Designing a minibinder for phage replication protein O

The target, phage replication protein O (an N-terminal domain-containing protein): MVAVRHLSLVPSEPIQEYSERKVADTDDGFIMLAMTLYEELIGANLTRNQAKVAHAVCRKTYGFKKKMDRIADSQLAEICRISRPKANIAKNELISMNILLKEGSRIGPNKNISEWRIPDCNQIGNIVTKAVTKNVTKPVTQGVTKTEHTKDIIQNIKDITPISPEGNDSVDQKSKPEKPKSTRKKSSPVQFDHQRFIDTWNCKADQYGLPRMNVITKTAEDGINRLYRSHVKYCKQTGKEPADVDTMINGYIEFGYTPTQWACGKNSDGKRFGIDTALTQKKIDEILSSED

The starting binder, 92 residues long: SKRLNQLRQLLRMLRRQGLIEANFYQQIMDVTNDMEEAEPEEYDGVEEELFEFLDELNRELARRAPAMANRLKGLMFFMKVHPDPEVRRRRQ

Computed backbone of the complex, before any changes:
């Protein structure tokens, strides 16, 4: 009695790609990291997110043979598989602990392990006392102490204090005739780059088919003065630093001013309006203080 | 927003002229998208990141293309001091 059967051909099992088997191999790339830095990051008393972000920064710096690089918070979030706000918080905590260095927009690991300052309470999420950095600081003797600490205080004071005690002056003097100042002379004109402003307007004018400017007329000069003074006044009222003249007046034309269809010739006369319309007090107020 | 669109247009011009590195261009473009999608509690952090990158870009441009650096400076100023109404409302 003979056995039984022959096997049927079975389709080749997974002839398909083996791409589902992922093997981490140094042939796919590696990072060169000082073993001491690597070991100190392992042993450091960091939160989960802080540890993730520290390693992500190492990957984005030494993984490209750099000490520091521009790294967006979204890039950190992606590598760490955490939200962008959590990545931002962890990054800033690591900077405050001197585990990361920051130079402008660039960050990188601090290889000087002796500079690291991890608070004892760090893993409980956070009373960031800064006590360690302040204690070593004796910076009470920093000669311009008020310079750095004062900046923080200035920001707080600006928020609390009304920009001006308007009640003092505006109550007492407003009831009068509208123009008691007809005897006063005008202030000196602001100084600006005439050719730059002409070029800026003419670029806008060409884009919209508006009248070009060949020279700075008296009317245009008055409008430019009005613009810059309005800007300075707005900055005082909002606690912001004013821009330099050329930045402001050229920025106003390039980025602030959009001609209406009426100014572009969609009116009963088909008339197009140039720089003087852009520099009216009404238009300036609309653009600098616009609510909607 | 209008200011972010103006920024994106300027960045595309800089990229076409080879005045910004491709990686840096993409980083800033991604931050502008994050800016438009930010929740209220995220807004200040995203804005801070955007301006840190723009400040670096402006410093790089100042030597190579001063006219473009001036234009970028003007736009950065308007974004900070005279923002679009929708941005102003979100900060309040």
């Amino acid at each position: 009695m003979v056995a039984v059967r022959h096997l049927s051909l079975v389709p080749s099992e997974p002839i398909q790609e083996y791409s589902e088997r992922k093997v981490a191999d140094t042939d796919d790339g590696f990072i060169m990291l000082a073993m001491t830095l690597y070991e100190e990051l392992i042993g450091a008393n960091l939160t989960r997110n802080q540890a993730k972000v520290a390693h992500a920064v190492c990957r984005k710096t030494y993984g490209f043979k750099k000490k520091m690089d521009r790294i967006a918070d979204s890039q950190l979030a992606e590598i760490c598989r955490i939200s962008r706000p959590k990545a931002n918080i962890a990054k800033n905590e690591l900077i405050s602990m001197n585990i990361l260095l920051k130079e402008g927009s660039r960050i990188g690991p601090n290889k000087n392990i002796s500079e690291w300052r991890i608070p004892d309470c760090n893993q409980i999420g956070n009373i960031v006392t800064k006590a360690v950095t302040k204690n070593v600081t004796k910076p009470v003797t920093q000669g311009v102490t008020k310079t750095e600490h004062t900046k923080d205080i200035i920001q707080n004071i600006k928020d609390i204090t009304p920009i001006s005690p308007e009640g003092n002056d505006s109550v007492d003097q407003k009831s009068k005739p509208e123009k008691p100042k007809s005897t006063r002379k005008k202030s000196s004109p602001v100084q600006f780059d005439h050719q730059r402003f002409i070029d800026t307007w003419n670029c806008k004018a060409d884009q919209y088919g508006l009248p070009r400017m060949n020279v700075i007329t008296k009317t245009a000069e008055d409008g430019i003065n009005r613009l810059y003074r309005s800007h300075v006044k707005y900055c005082k009222q909002t606690g912001k630093e004013p821009a330099d003249v050329d930045t402001m007046i050229n920025g106003y034309i390039e980025f602030g001013y959009t001609p209406t269809q009426w100014a572009c010739g969609k009116n009963s006369d088909g008339k197009r309006f140039g720089i003087d319309t852009a520099l009216t007090q009404k238009k300036i107020d609309e653009i600098l203080s616009s609510e909607d | 927003s209008k200011r972010l669109n103006q920024l994106r247009q300027l960045l595309r011009m800089l990229r076409r002229q080879g005045l910004i590195e491709a990686n840096f261009y993409q980083q800033i473009m991604d931050v502008t998208n994050d800016m438009e999608e930010a929740e209220p509690e995220e807004y200040d952090g995203v804005e801070e990141e955007l301006f840190e990158f723009l400040d670096e870009l402006n410093r790089e441009l100042a030597r190579r293309a001063p006219a473009m650096a001036n234009r970028l400076k003007g736009l950065m100023f308007f974004m900070k001091v005279h923002p679009d109404p929708e941005v102003r409302r979100r900060r309040q």

The site has two patches. Binder helices 2 and 3 bring mostly acidic side chains to target R70, R84, K102 and R106. Binder helix 4 and the following loop lie against a more hydrophobic surface around target H231, Y234, M248 and F255. All structures and outcomes here are computed, and none has been checked by experiment. Each design mutates the baseline, the best binder so far.

1. Could R to K at position 88 give the binder a tighter hold on the target? Prediction: no, the hold stays similar. In helix 5, lysine packs against target S290 and hydrogen-bonds to its backbone just as arginine does, so either long, basic side chain seems to serve. The baseline keeps R88.

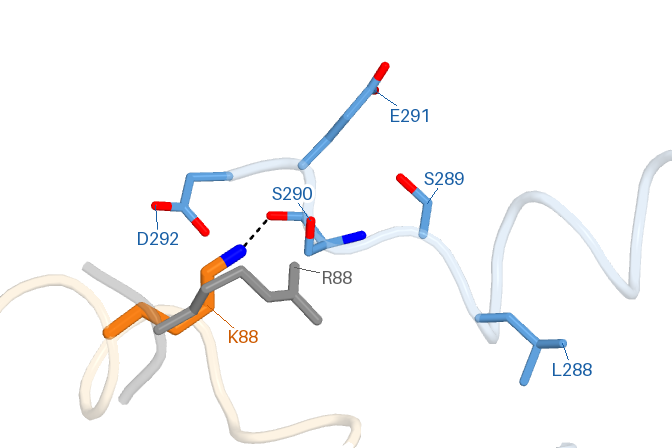
R to K at position 88 near target S290, with the old side chain gray, the new one orange and target residues blue. Only one of the repeated predictions is pictured each time, with dashes for its possible hydrogen bonds; the text goes by what most predictions agree on, which may be fewer bonds.

2. Does H to Y at position 82 reduce the binder's affinity for the target? Prediction: no, affinity seems to increase. In the loop after helix 4, histidine hydrogen-bonds to target H231 and the L288 backbone, and packs against Y234 and L288. Tyrosine gives up the backbone bond, keeps the rest and adds packing against target H231 and M248. Its larger ring probably fills this pocket better while still offering a polar tip. Y82 joins the baseline.

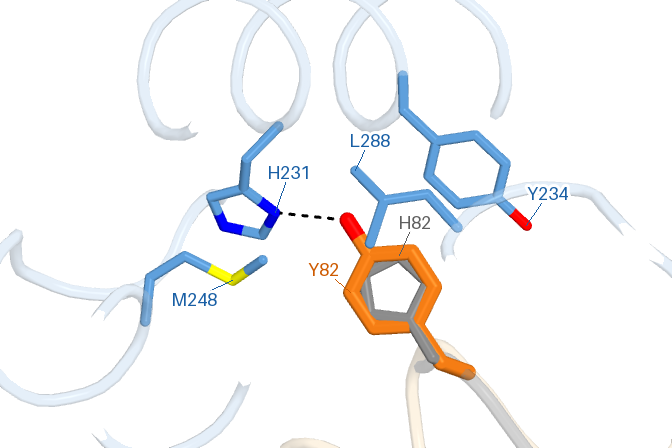
H to Y at position 82, with target H231, Y234, M248 and L288.

3. Do F to L at position 24, D to A at position 44 and V to F at position 81 hurt binding? Prediction: no, they help. L24 in helix 2 still meets target R70, and position 44 in helix 3 has no lasting contact either way. In helix 4, F81 retains valine's packing against target K240, though not its backbone hydrogen bond, and trades target Y234 for H231 and C235. The ring's greater reach is a plausible cause, but no mutation is tested alone. All three carry forward.

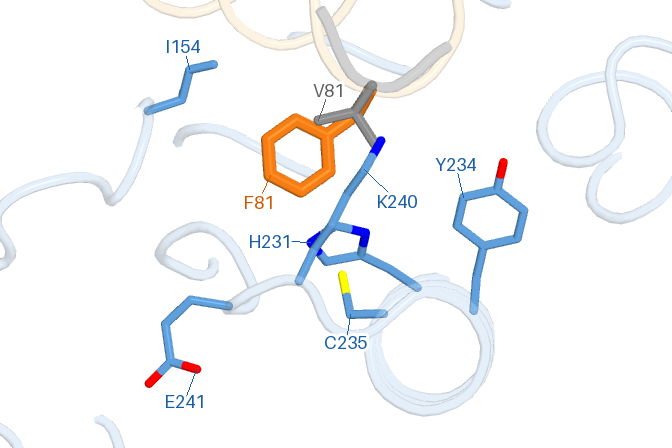
V to F at position 81, with target H231, Y234, C235 and K240.

4. Compare the baseline with a design carrying E to Y at position 42, E to K at position 49 and F to R at position 78: which binds more tightly? Prediction: the baseline, by far. The binder adopts a different pose. In helix 3, positions 42 and 49 lose target P85 and D73, respectively. In helix 4, F78 packs against target G251, Y252 and G256, whereas R78 ends up by S290. A charge probably suits that snug surface poorly, though the other mutations may contribute.

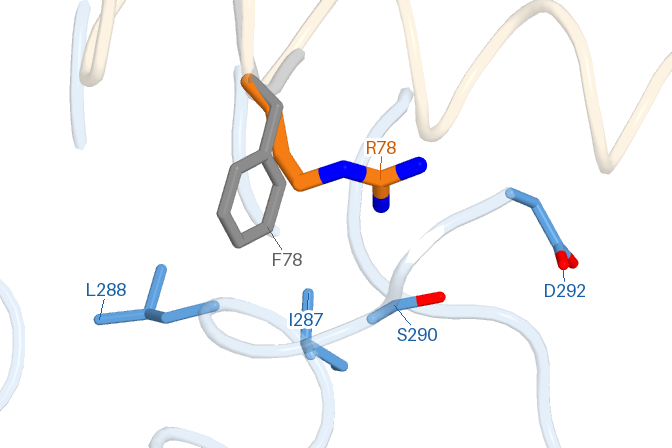
F to R at position 78 near target L288 and S290, with the old binder laid onto the new pose.

5. Would F to E at position 77, K to V at position 80 and Y to M at position 82 change how the binder binds? Prediction: yes, it binds far more weakly. Of F77's partners, target H231, A243, T247 and M248, glutamate keeps only A243, and M82 leaves tyrosine's pocket. As the pose shifts, position 80 moves from grazing target K240 to meeting E291 and D292. Removing two well-packed rings likely outweighs these new contacts. The baseline stands.

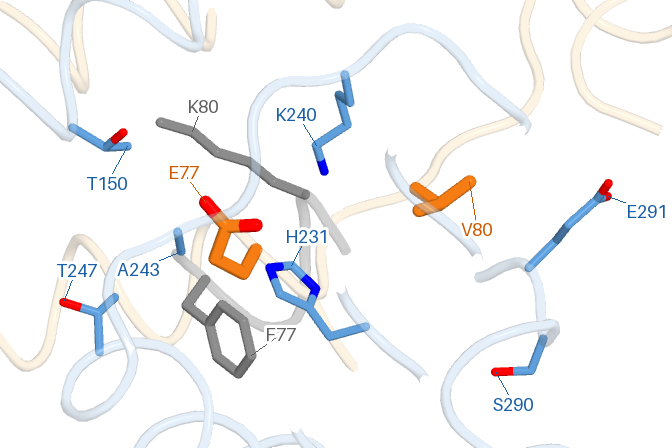
F to E at position 77 and K to V at position 80, with target A243, T247 and E291.

6. Will the target be bound less tightly after L to W at position 24, E to W at position 56 and Y to F at position 82? Prediction: yes, less tightly. The pose moves, and neither tryptophan finds a steady partner. That costs L24's contact with target R70 and, in helix 3, E56's salt bridges to target R70 and R106. F82, lacking the hydroxyl, loses the bond to target H231 and packs only against L288. The causes cannot be separated, and none of these mutations is kept.

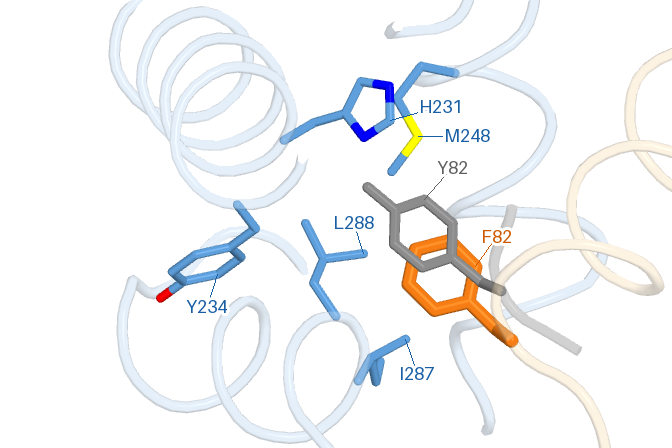
Y to F at position 82, with target H231, Y234 and L288.

7. Could G to N at position 74 tighten the binder's hold? Prediction: no, it loosens. This helix 4 glycine just brushes target T247 and F255. Asparagine packs against target G251 and F255 and hydrogen-bonds to E254, but binder R71 loses its salt bridge to that same E254. The added side chain may crowd a close approach and displace a more useful interaction. G74 stays.

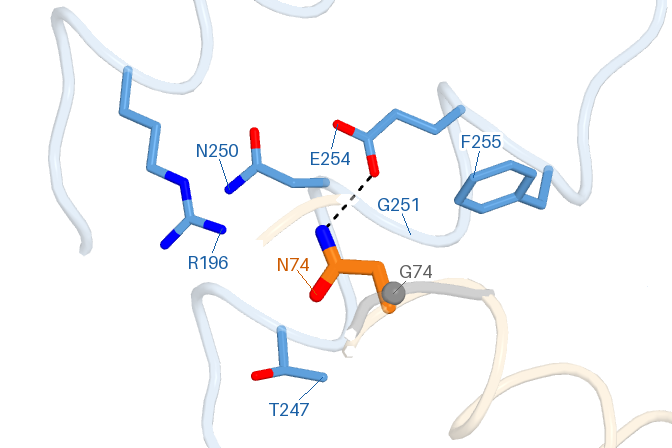
G to N at position 74, with target G251, E254 and F255.

8. Do N to D at position 70 and F to M at position 78 reduce affinity? Prediction: no, affinity seems to increase. In helix 4, D70 packs against target R196 as asparagine does, now with a complementary charge, although no salt bridge appears. M78 keeps target G251 and exchanges Y252 and G256 for F255. A flexible hydrophobic chain may fit here more easily than a ring, but the gain belongs to the pair. Both enter the baseline.

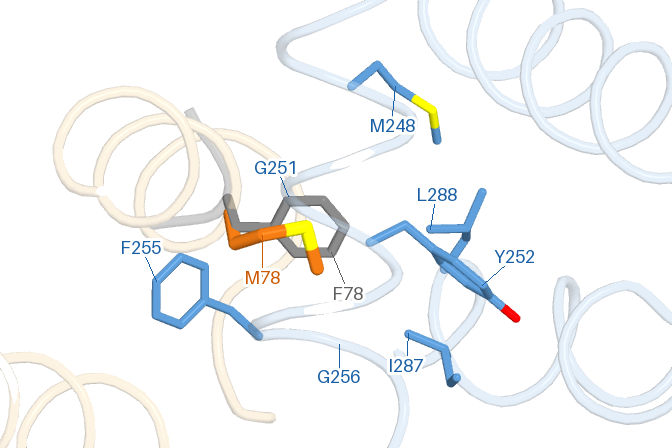
F to M at position 78, with target G251, Y252, F255 and G256.

9. Does Q to D at position 27 hurt binding? Prediction: no, binding is essentially unchanged. In helix 2, glutamine only skims target R70, A72 and Q75. Aspartate forms a salt bridge with target R70, while binder E60 loses its own, suggesting that one acid simply replaces another. Q27 remains.

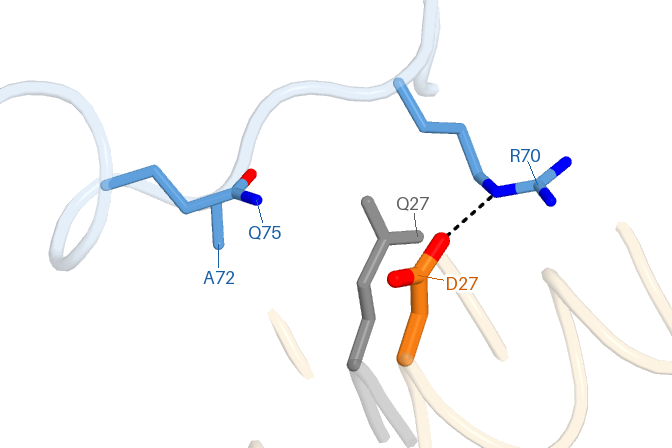
Q to D at position 27, with target R70, A72 and Q75.

10. Which binds more tightly, the baseline or a design with E to A at position 21, E to Y at position 49 and E to L at position 56? Prediction: neither; they look equivalent. Loop residue E21, along with E49 and E56, supplies salt bridges to target R70, R84 and R106. The pose shifts and no replacement makes a stable contact. These losses do not explain the even result, which hints that the bridges are dispensable. The baseline is unchanged.

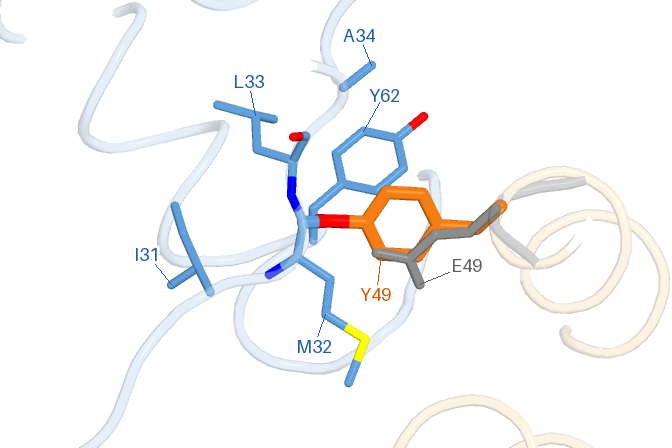
E to Y at position 49 near target M32 and L33, with the old binder laid onto the new pose.

11. Would L to D at position 24 and E to W at position 49 alter binding? Prediction: yes, it weakens. Where leucine grazes target R70, D24 forms a salt bridge but also nears the negative target D69. W49 leaves target D73 and R84 for I71, A72 and S105. The binder shifts, and its E21 and D34 lose their salt bridges, so the new packing may not repay the disruption. Both mutations are dropped.

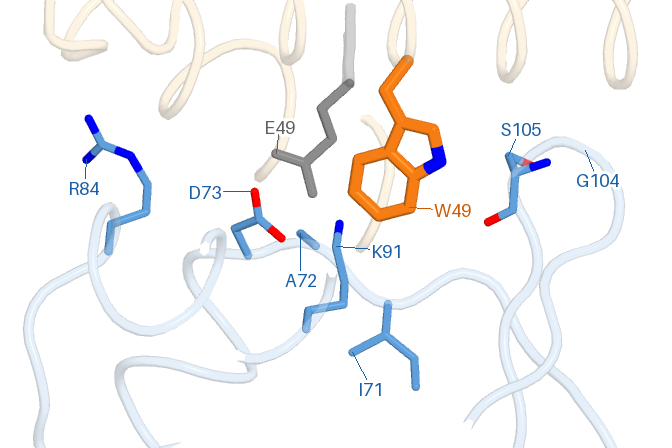
E to W at position 49, with target I71, A72, R84 and S105.

12. Will the target be bound less tightly after E to D at position 56 and D to N at position 70? Prediction: no, about equally tightly. The shorter D56 hydrogen-bonds to target S105 but no longer bridges to R70 or R106. N70 still packs against target R196. Unless the effects cancel, neither those bridges nor the charge at binder position 70 matters much. The baseline stays.

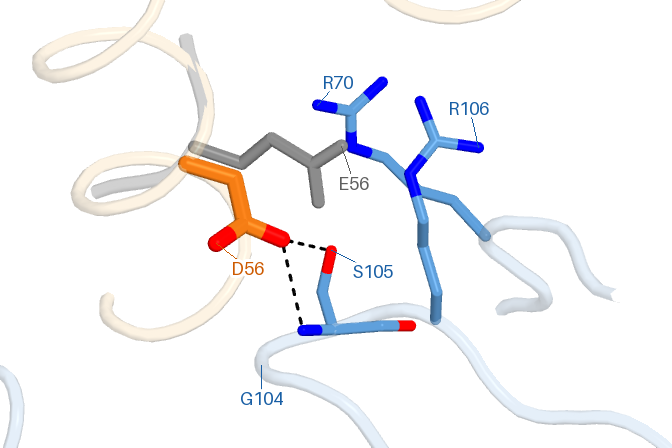
E to D at position 56, with target R70, S105 and R106.

13. Could P to S at position 83 give a tighter hold? Prediction: no, a much looser one. Neither residue has a steady target contact, so contacts cannot explain the result, yet the pose shifts. Proline restricts the backbone and may shape the loop that presents binder Y82. P83 is retained.

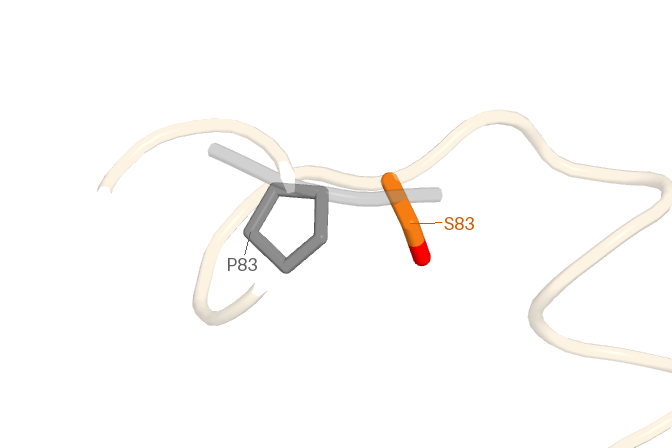
P to S at position 83, with no target residue close enough to draw.

14. Do E to D at position 49, E to V at position 52 and E to Y at position 56 reduce affinity? Prediction: yes, affinity seems to decrease. These helix 3 positions give up salt bridges to target R84, K102, R70 and R106. D49 now meets target P85, V52 meets P85 and K86, and Y56 meets I89 and E93. The helix apparently slides to a less suitable surface, and the baseline stands.

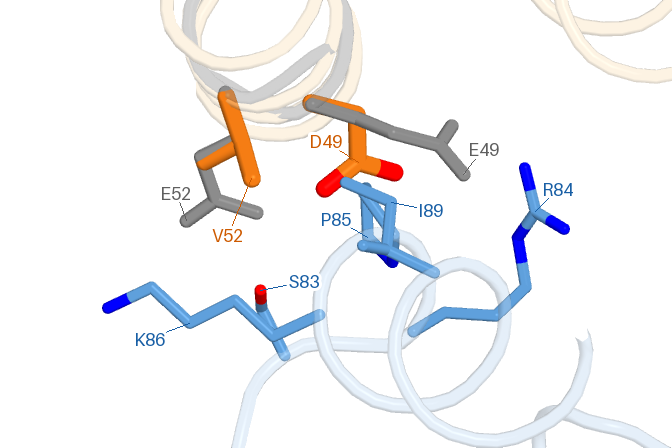
E to D at position 49 and E to V at position 52 near target P85 and K86, with the old binder laid onto the new pose.

15. Does R to I at position 3 hurt binding? Prediction: no, binding is much the same. In helix 1, arginine hydrogen-bonds to the backbone of target F255, whereas isoleucine only brushes that residue. The bond seems to contribute little. The baseline keeps R3.

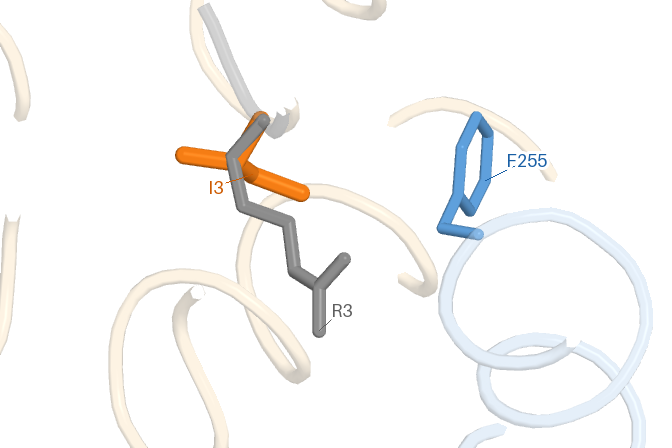
R to I at position 3, with target F255.

16. Which binds more tightly, the baseline or a design with F to N at position 77 and M to E at position 78? Prediction: the baseline, by a wide margin. F77 and M78 together cover target H231, A243, T247, M248, G251 and F255. With both made polar, the binder cannot be placed reliably, so its new contacts are unknown. Losing this hydrophobic anchor is the likely cause, and the mutations are discarded.

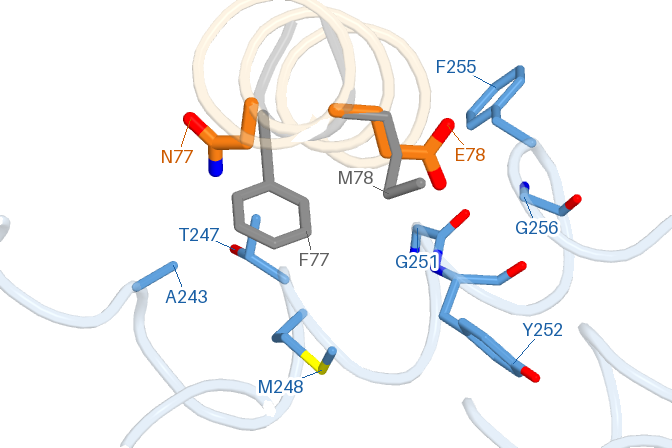
F to N at position 77 and M to E at position 78 near target M248 and F255, with the variant laid onto the earlier design's pose.

The best binder overall is design 8, which carries L24, A44, D70, M78, F81 and Y82. It is predicted to bind far better than the start, with a confidently modelled interface.

Its sequence: SKRLNQLRQLLRMLRRQGLIEANLYQQIMDVTNDMEEAEPEEYAGVEEELFEFLDELNRELARRAPAMADRLKGLMFMMKFYPDPEVRRRRQ

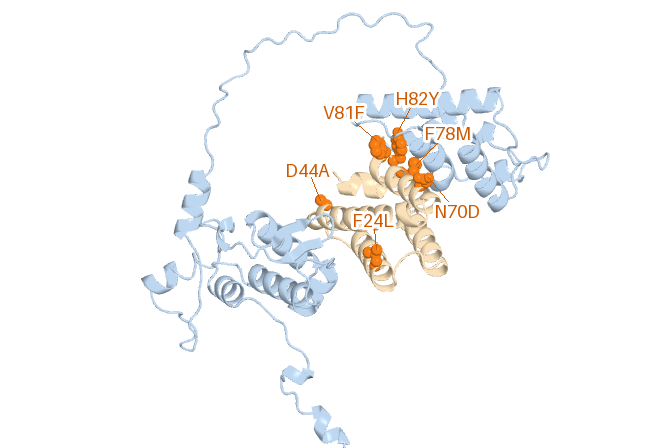
The final complex, with the target pale blue, the binder pale orange and side chains that differ from the start as orange spheres.

The predictions favor an interface carried by binder helix 4 and the following loop. They favor aromatic rings at positions 77 and 81 beside target H231, a hydrophobic residue such as methionine at 78 against target G251 and F255, and tyrosine at 82 to both pack and hydrogen-bond. Glycine at 74 and proline at 83 are worth preserving. Polar or charged residues at 77 and 78 are best avoided, although they are tested only alongside other mutations.

At the target's basic patch, the predictions favor keeping acids at binder positions 49, 52 and 56. Several salt bridges there appear expendable, but no replacement improves the prediction, and every design with a large aromatic at 49 or 56 shifts the pose. Binder positions 3, 27 and 88 tolerate the substitutions tried, with no predicted gain.